# Side-chain changes in an antibody Fv against microsporidian 60S ribosomal protein L30

Target, 60S ribosomal protein L30 from Microsporidia: MRGKSNKGDNVTSSLLLAMRTGKYIVGFKRAIKSVIMKKAKCLVISSNFPSTKRKLLEYYSVLAGGLPIIFHSANNEELGSITERGHRLGCISIIDQGEAELIPAKGE

Starting Fv: VH: EVQLVESGGGLVQPGGSLRLSCAASGFTFDIEPMNWVRQAPGKGLEWVSWINDDGDEIYYADSVKGRFTISRDNAKNSLSLQMNSLRDEDTAVYYCARYGFINGDETIDVWGQGTTVTVSS VL: DIQMTQSPSSVSASVGDRVTITCRASQGVKKRLAWYQQKPGKAPKFLIYAASRLASGVPSRFSGSGSGTDFTLTISSLQPEDFATYYCLQRHGRHRTFGGGTKVEIK

Predicted complex (target, then binder):
């Protein structure tokens, strides 16, 4: 009954809260390693993330039992800026979302 | 133990070319962005270049752009710097450096020992 | 590019002295600043990240502070092994830039 989960501001706010109060890793290859090591709880990718890299992340998500992948509306330039990086950022692995409600609820 | 070992330095004439290599060990190389940093004799540190984990995002200092090419071979755990059209001001010790991730921050956290490049007529 | 101005360029000090080194950025870099120590003939050593966080194994007599454009590295009680040159590095821009260095010498 509450449809606030699809706003770009909500995703950005939740991501920043997860990054401030939880644990995360930045970078495509670092993210893949975190999935293989069974540390990742969720992946966040930029809107312009290359399709070949996205398919690899989807492959590892399936191997991990359906790891959620959130497609941020920001491109890698904007995501780098929002997250205060000095480079483009295409992929973030969330290890612990902390106080955020970033990972979609599933009826628990 | 984490190690970065540079090689390929030497004496070269202005206008010449040189290729530096850096061998990485003791960590997972292919997940870490990398840098080259140089230091001219008696001078401070100067950042030269950065390359991301799979080599598809690269930045250069303006002083070397168009002349130097950074690359990496993740299968061989090696970083390279191809230096063309060398000038006297390129004379320096060149350091290979890891751009690590530490508690939500990224910065240069591991340095090699350096290799010396001398450009002299 | 973001210019980093370090001061002083050198300082003469005695063991036990408090030493303060500053970096000023030509534009705001938030807390995206690191400090490095370098001894003659050696590679730089990672000291501080995120303006104020100590790298692993760095003695607590080192501290960093600042945000935006003005940053300070402080050695609360100088030890013999602290005589070295210190550099700041900003990572806010795509072109990372170092400060010019501050040499800490024995008086």
């Amino acid at each position: 009954m509450r449809g606030k989960s699809n706003k770009g501001d909500n995703v950005t706010s939740s991501l920043l809260l997860a990054m401030r109060t939880g644990k995360y890793i930045v970078g495509f290859k670092r993210a893949i390693k975190s999935v293989i090591m069974k540390k990742a709880k969720c992946l966040v990718i930029s809107s312009n993330f290359p399709s070949t890299k996205r398919k690899l992340l989807e492959y590892y998500s399936v191997l991990a039992g359906g790891l959620p992948i959130i497609f941020h509306s920001a491109n890698n330039e904007e995501l780098g800026s929002i997250t205060e990086r000095g480079h483009r950022l295409g992929c973030i692995s969330i290890i612990d979302q902390g106080e955020a409600e970033l990972i979609p609820a599933k009826g628990e | 133990e984490v190690q970065l070992v540079e090689s390929g330095g030497g004496l070269v004439q202005p206008g010449g070319s040189l290729r530096l290599s850096c061998a990485a060990s003791g960590f997972t190389f292919d997940i870490e962005p990398m840098n080259w940093v140089r230091q001219a004799p008696g001078k401070g540190l100067e950042w030269v270049s950065w390359i991301n984990d799979d080599g598809d995002e690269i930045y250069y200092a303006d002083s070397v752009k168009g002349r130097f090419t950074i690359s990496r071979d993740n299968a061989k755990n090696s970083l390279s710097l191809q230096m063309n059209s060398l000038r006297d001001e390129d004379t320096a010790v060149y350091y290979c450096a890891r751009y690590g991730f530490i508690n939500g921050d990224e910065t240069i956290d591991v340095w090699g020992q350096g290799t010396t490049v001398t450009v002299s007529s | 590019d973001i210019q980093m101005t370090q001061s002083p360029s050198s300082v003469s000090a005695s063991v036990g002295d408090r030493v303060t080194i500053t970096c000023r950025a030509s534009q705001g870099v938030k807390k995206r600043l690191a400090w490095y120590q370098q001894k003659p003939g050696k590679a730089p050593k990672f000291l501080i990240y995120a303006a104020s966080r100590l790298a692993s194994g760095v003695p607590s007599r080192f501290s960093g502070s600042g945000s935006g454009t003005d940053f300070t590295l402080t050695i609360s009680s100088l030890q013999p092994e602290d005589f070295a040159t210190y550099y700041c590095l900003q990572r806010h821009g795509r072109h990372r830039t170092f400060g010019g260095g501050t040499k800490v010498e024995i008086k």

The site is largely basic. Helices supply K29, R30, K33 and K53, a strand presents Y24, I25 and V26, and a loop running from E84 to G90 carries R85, H87 and R88. E77 and E84 provide negative charge. In the starting design, the heavy chain covers the strand and the basic helical residues, and both chains meet the loop.

Binder residues carry the prefix H: (heavy) or L: (light), and target residues have none. Numbering is sequential along each chain and follows no antibody scheme. All structures are computed, and each outcome comes from comparing predicted interfaces, with nothing measured. Each variant is compared with its parent, the best design up to that point.

## H:Y99G and H:F101N

This CDR-H3 pair, H:Y99G and H:F101N, ranks far worse than the start. In the parent, the H:Y99 backbone hydrogen-bonds to R30, while H:F101 lies against Y24, I25, V26 and R30. The variant cannot be placed reliably. Removing both rings may loosen the loop, but their roles are not separated.

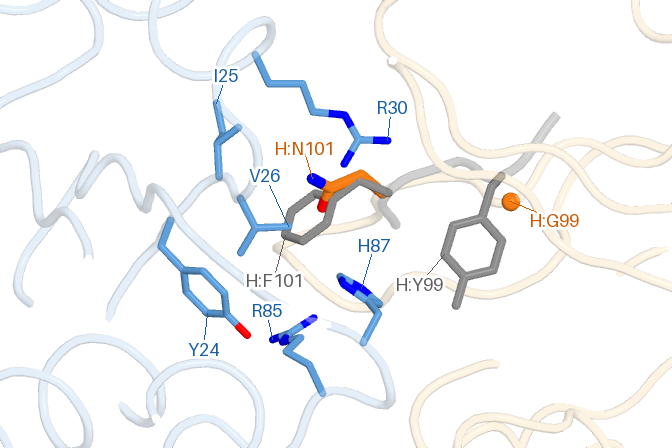
H:Y99G and H:F101N near Y24, I25, V26 and R30, with old side chains gray, new ones orange and target residues blue. In every panel, a dashed line is a polar contact in that particular model; a bond that most other predictions lack is treated as absent in the text.

## H:G104N

H:G104N ranks better and is carried forward. Glycine offers only backbone hydrogen bonds, to Y24 and R85. Asparagine keeps the one to Y24, rests against that residue and uses its amide to bond with the backbone of G22 and Y24, which probably anchors CDR-H3 to the strand. Elsewhere, H:P33 now meets R30 and H:D30 pairs with K29.

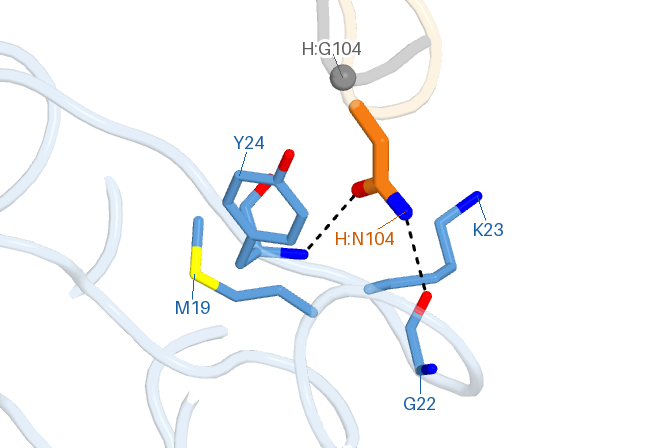
H:G104N beside G22, K23 and Y24.

## H:E57V, H:E106F and L:R94K

Combining H:E57V, H:E106F and L:R94K gives a large predicted loss. The parent's H:E106 forms salt bridges with R30 and R85 and a hydrogen bond with H87, none of which phenylalanine can make. That is a plausible cause, though the residues facing R88 (H:E57) and E77 (L:R94) also change, and no dependable binding geometry emerges.

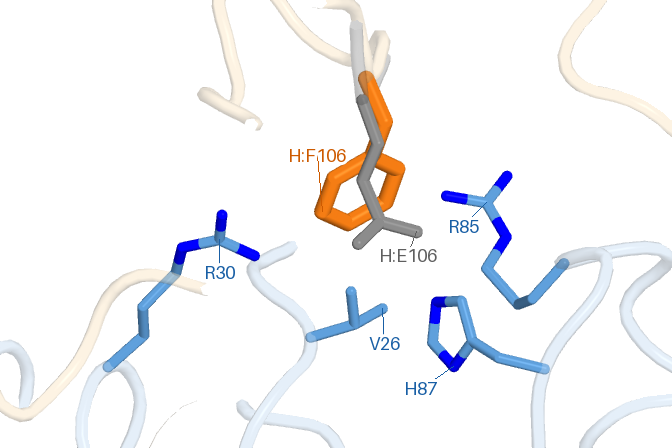
H:E106F, overlaid on the parent's pose, among V26, R30, R85 and H87.

## H:T28D, L:R94Y and L:R96K

Predicted affinity rises with H:T28D, L:R94Y and L:R96K, and all three enter the parent. H:D28 turns a hydrogen bond with K33 into a salt bridge. L:Y94 gives up the pairing with E77, but removes a positive charge near R88 and lies along G86, H87 and R88. L:K96 bonds to the G86 backbone, which the parent's arginine only grazes. Any of these could contribute.

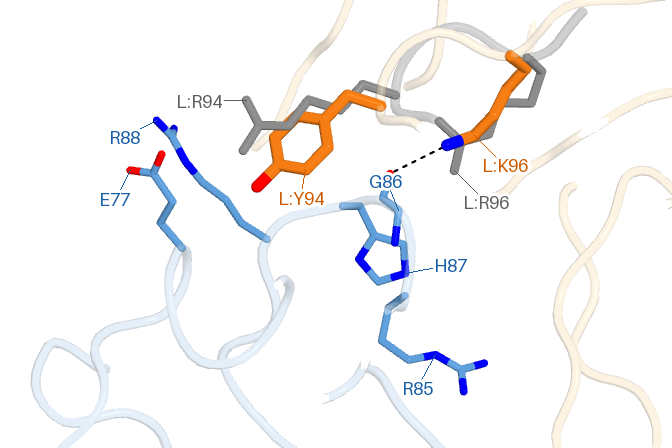
L:R94Y and L:R96K with E77, G86, H87 and R88.

## H:D53Q and L:R32N

With H:D53Q and L:R32N, the Fv is predicted to bind more weakly. Glutamine stays against K29 but loses the aspartate's hydrogen bonds to the F28 and K29 backbone. Asparagine retains a bond to the E84 backbone without the arginine's salt bridge or packing. Each change removes a charge complementary to its surroundings, so either may be responsible.

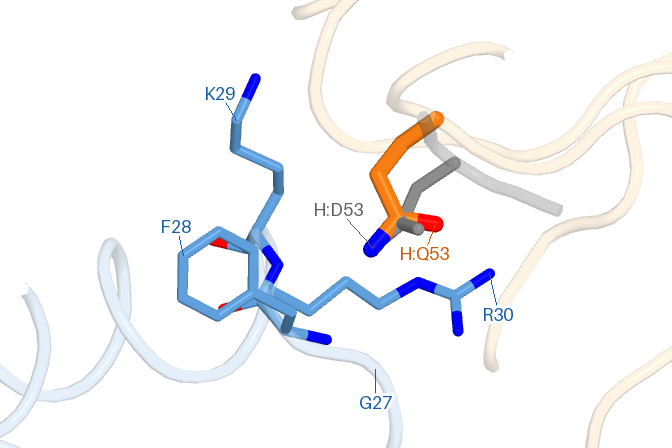
H:D53Q next to F28, K29 and R30.

## H:D53E and H:F101L

The variant carrying H:D53E and H:F101L ranks far worse. The longer acid keeps the hydrogen bond to the F28 backbone but loses the one to K29. Leucine reaches I25 and R30 but no longer Y24 or V26. Both changes preserve chemical class, which suggests a problem of fit at one or both positions.

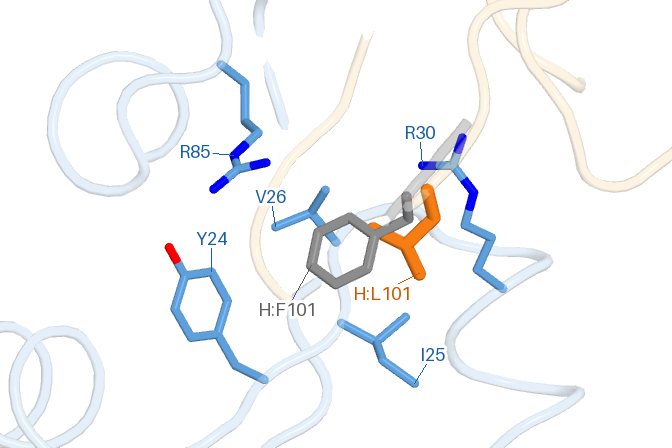
H:F101L facing Y24, I25, V26 and R30.

## H:D54K, H:D56Y and H:G100Y

Together, H:D54K, H:D56Y and H:G100Y are predicted to be very harmful. Both parental aspartates form salt bridges with K53. The variant instead sets a lysine beside K53, and neither tyrosine finds a lasting contact. Exchanging attraction for repulsion probably contributes, although the added bulk at H:100 may matter too.

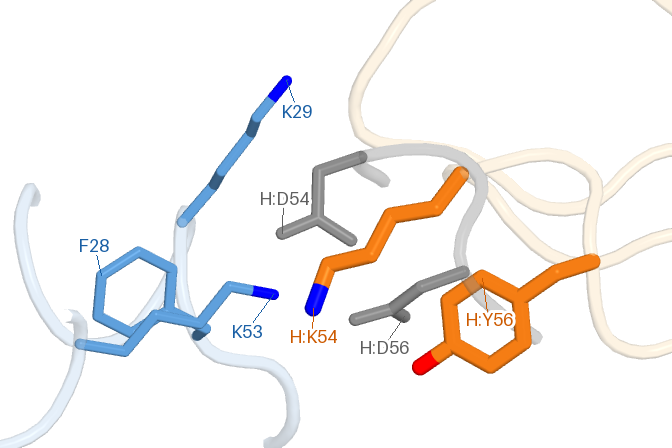
H:D54K and H:D56Y with F28, K29 and K53.

## H:P33S and H:E106Q

Predicted affinity falls sharply with H:P33S and H:E106Q. Glutamine still hydrogen-bonds to R85 and H87 but cannot form the salt bridges to R30 and R85. Serine loses the proline's contact with R30, and the H:Y99 backbone also lets go of that arginine. Since glutamine nearly matches glutamate in shape, charge is a likely factor, though the proline's share is unknown.

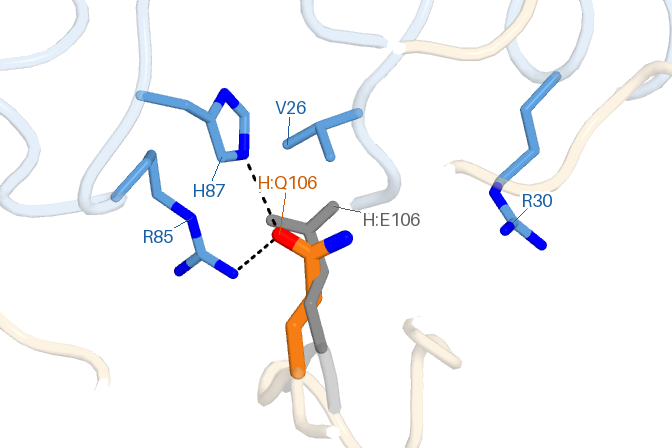
H:E106Q among V26, R30, R85 and H87.

## H:Y59K, H:Y99F and H:E106L

A large predicted loss follows H:Y59K, H:Y99F and H:E106L. In the parent, H:Y59 rests on H87 and bonds to the R88 backbone. Lysine there adds positive charge near a basic loop, while leucine removes the acid between R30 and R85. The variant's placement is uncertain, so this electrostatic explanation rests on the parent's contacts.

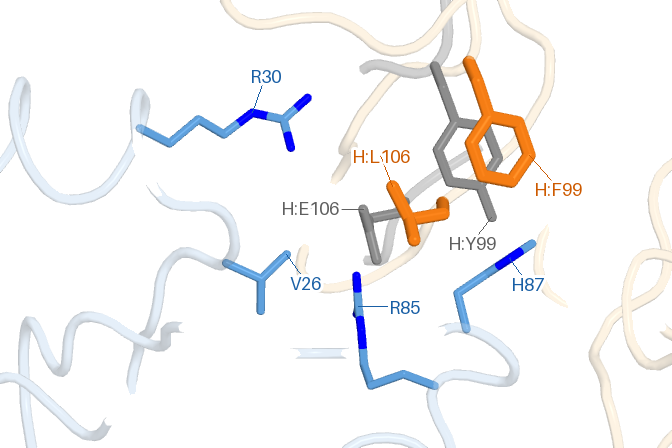
H:E106L and H:Y99F with V26, R30, R85 and H87.

## L:Y94R

The reversion L:Y94R ranks about level with the parent, which keeps tyrosine. Arginine recovers the E77 salt bridge, but sits near the like charge of R88 and gives up the packing along the loop. These effects appear to balance, suggesting that the earlier gain owes more to H:T28D, L:R96K or both.

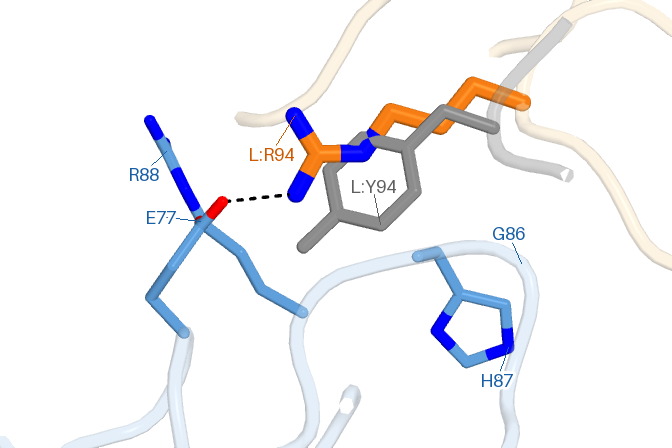
L:Y94R near E77, G86, H87 and R88.

## H:E32N, H:D56S and H:E106R

With H:E32N, H:D56S and H:E106R, the design is predicted to bind far more weakly. The replaced acids pair with R30, K53 and R85, and the new arginine would face target arginines. No trustworthy complex is obtained, but lost charge complementarity is a reasonable inference.

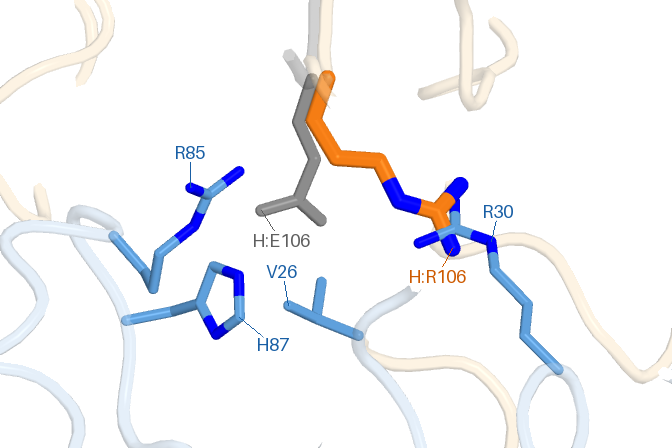
H:E106R, overlaid on the parent's pose, with V26, R30, R85 and H87.

## H:D30W and L:R91W

Introducing H:D30W and L:R91W makes the design rank far worse. H:W30 gains packing against K29, which the aspartate hardly reaches. L:W91 loses the arginine's hydrogen bond to the R85 backbone and only brushes G86. H:P33 also leaves R30 and H:D53 loses its bond to F28, so the bulky rings may disturb how the Fv sits.

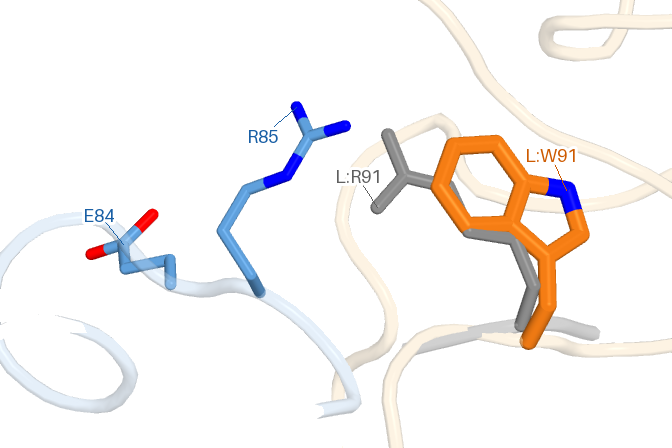
L:R91W beside E84 and R85.

## H:E106Y, L:R91D and L:Y94T

The set H:E106Y, L:R91D and L:Y94T is predicted to be strongly harmful. Tyrosine fits against V26 and H87 and hydrogen-bonds to R30 and the V26 backbone, but forms no salt bridges. The shorter L:D91 and L:T94 almost lose touch with the target loop. Any relief of repulsion between L:R91 and R85 seems too small to offset these losses.

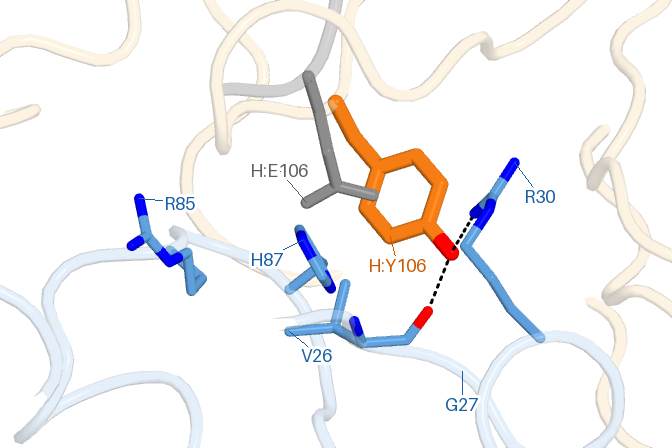
H:E106Y among V26, R30, R85 and H87.

## H:E57W and L:H92F

H:E57W with L:H92F yields a predicted gain, and this variant becomes the parent. Tryptophan trades a hydrogen bond to N76 and a salt bridge to R88 for packing across N76, R88 and L89. Phenylalanine settles against E84, whereas histidine only skims G86. L:R91 also gains packing with R85. Broader surface contact may explain the result, but neither ring is tested alone.

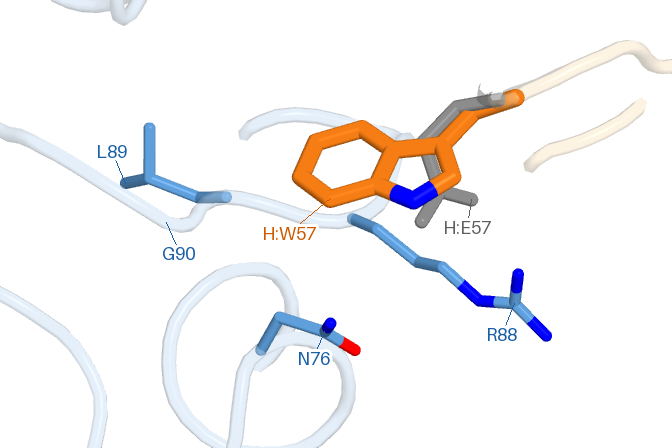
H:E57W with N76, R88 and L89.

## H:E32I and H:F101R

Predicted affinity falls steeply for H:E32I with H:F101R. Isoleucine removes a salt-bridge partner of R30, and arginine brings positive charge to a position that touches the same residue. Both could make R30 harder to accommodate, although the variant has no well-defined arrangement to confirm this.

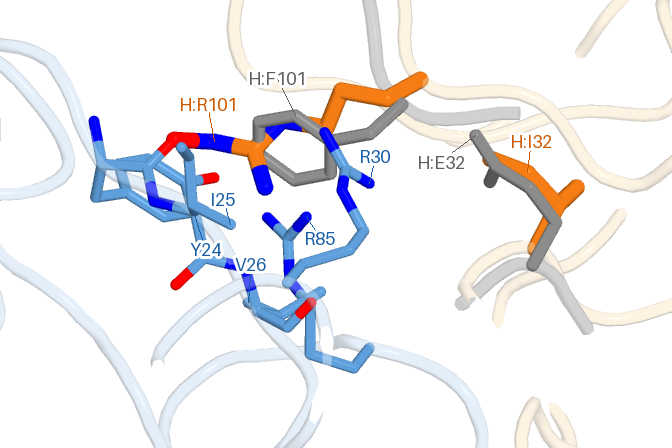
H:E32I and H:F101R near Y24, I25, V26 and R30.

## H:F101M

On its own, H:F101M is predicted to be harmless, ranking about the same, and the parent is retained. Methionine covers Y24, I25, V26 and R30 as phenylalanine does, so an aromatic ring appears unnecessary here.

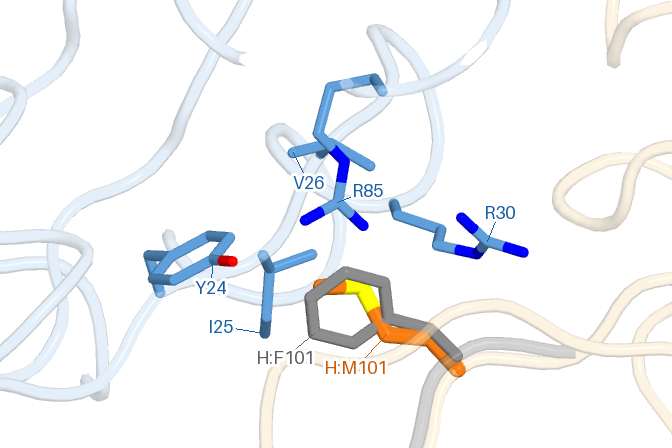
H:F101M facing Y24, I25, V26 and R30.

## H:F101D

H:F101D leaves predicted affinity essentially unchanged and is not adopted. Aspartate touches R30 but loses the strand contacts, and the salt bridges from H:E106 to R85 and from L:R32 to E84 also disappear. A new pairing of H:D54 with K29 and the basic surroundings may compensate, but the contacts do not fully explain this tolerance. The earlier losses involving H:F101 therefore cannot simply be assigned to lost strand packing.

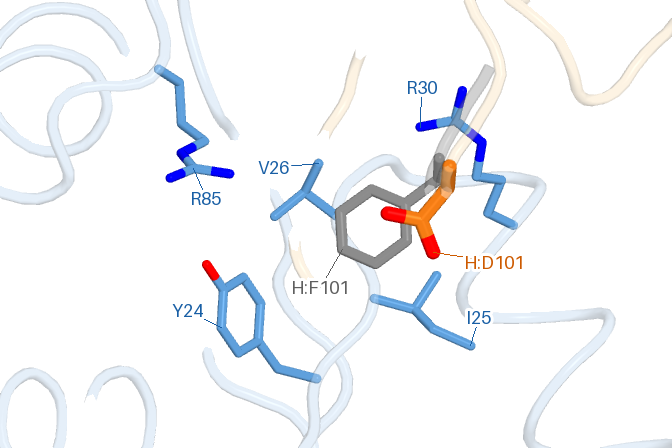
H:F101D with Y24, I25, V26, R30 and R85.

## H:W57D and H:F101M

Pairing H:W57D with H:F101M gives neither a predicted gain nor a loss, and the parent stands. Methionine again preserves the phenylalanine's contacts. Aspartate gives up N76 and L89 but stays against R88 and forms a salt bridge with it, suggesting that H:57 can work through either charge or broad packing.

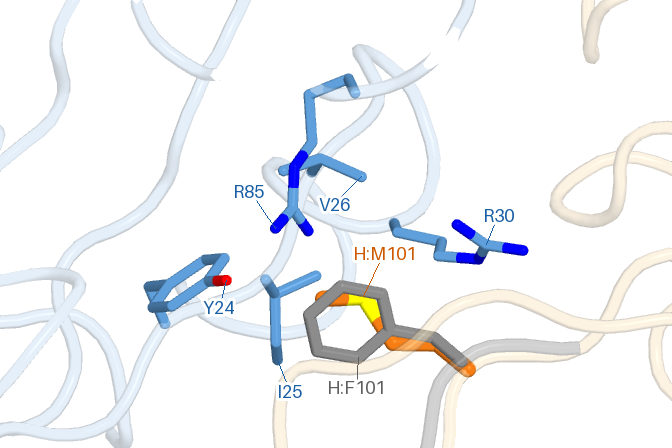
H:F101M, in the variant with H:W57D, near Y24, I25, V26 and R30.

## The best-ranked design and what the target favors

The best design carries H:T28D, H:E57W, H:G104N, L:H92F, L:R94Y and L:R96K. It ranks far better than the start, and its interface is predicted with confidence.

Final Fv: VH: EVQLVESGGGLVQPGGSLRLSCAASGFDFDIEPMNWVRQAPGKGLEWVSWINDDGDWIYYADSVKGRFTISRDNAKNSLSLQMNSLRDEDTAVYYCARYGFINNDETIDVWGQGTTVTVSS VL: DIQMTQSPSSVSASVGDRVTITCRASQGVKKRLAWYQQKPGKAPKFLIYAASRLASGVPSRFSGSGSGTDFTLTISSLQPEDFATYYCLQRFGYHKTFGGGTKVEIK

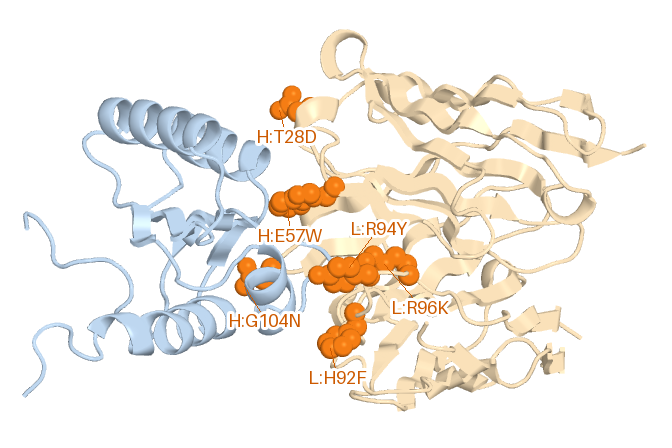
The whole final complex, with the target pale blue, the binder pale orange and side chains that differ from the start as orange spheres.

The predictions favor an acidic heavy-chain surface: H:E106 between R30 and R85, H:E32 at R30, H:D28 at K33, H:D54 and H:D56 at K53, and a short H:D53 against the K29 backbone. Every variant replacing H:E106 ranks far worse, though each includes other changes. Asparagine at H:104, bonded to the backbone of G22 and Y24, is the only gain isolated to a single change.

Along the target loop, the favored design keeps L:K30 and L:R32 paired with E84, L:R91 and L:K96 bonded to the backbone, H:W50 and H:Y59 against H87, and L:F92 against E84. There is more freedom at H:101 (phenylalanine, methionine or aspartate), H:57 (tryptophan or aspartate) and L:94 (tyrosine or arginine). On the evidence of combined changes, the predictions argue against neutralizing the acids that face R30 and K53, adding positive charge beside those residues, and giving up the backbone hydrogen bonds made by H:D53 and L:R91.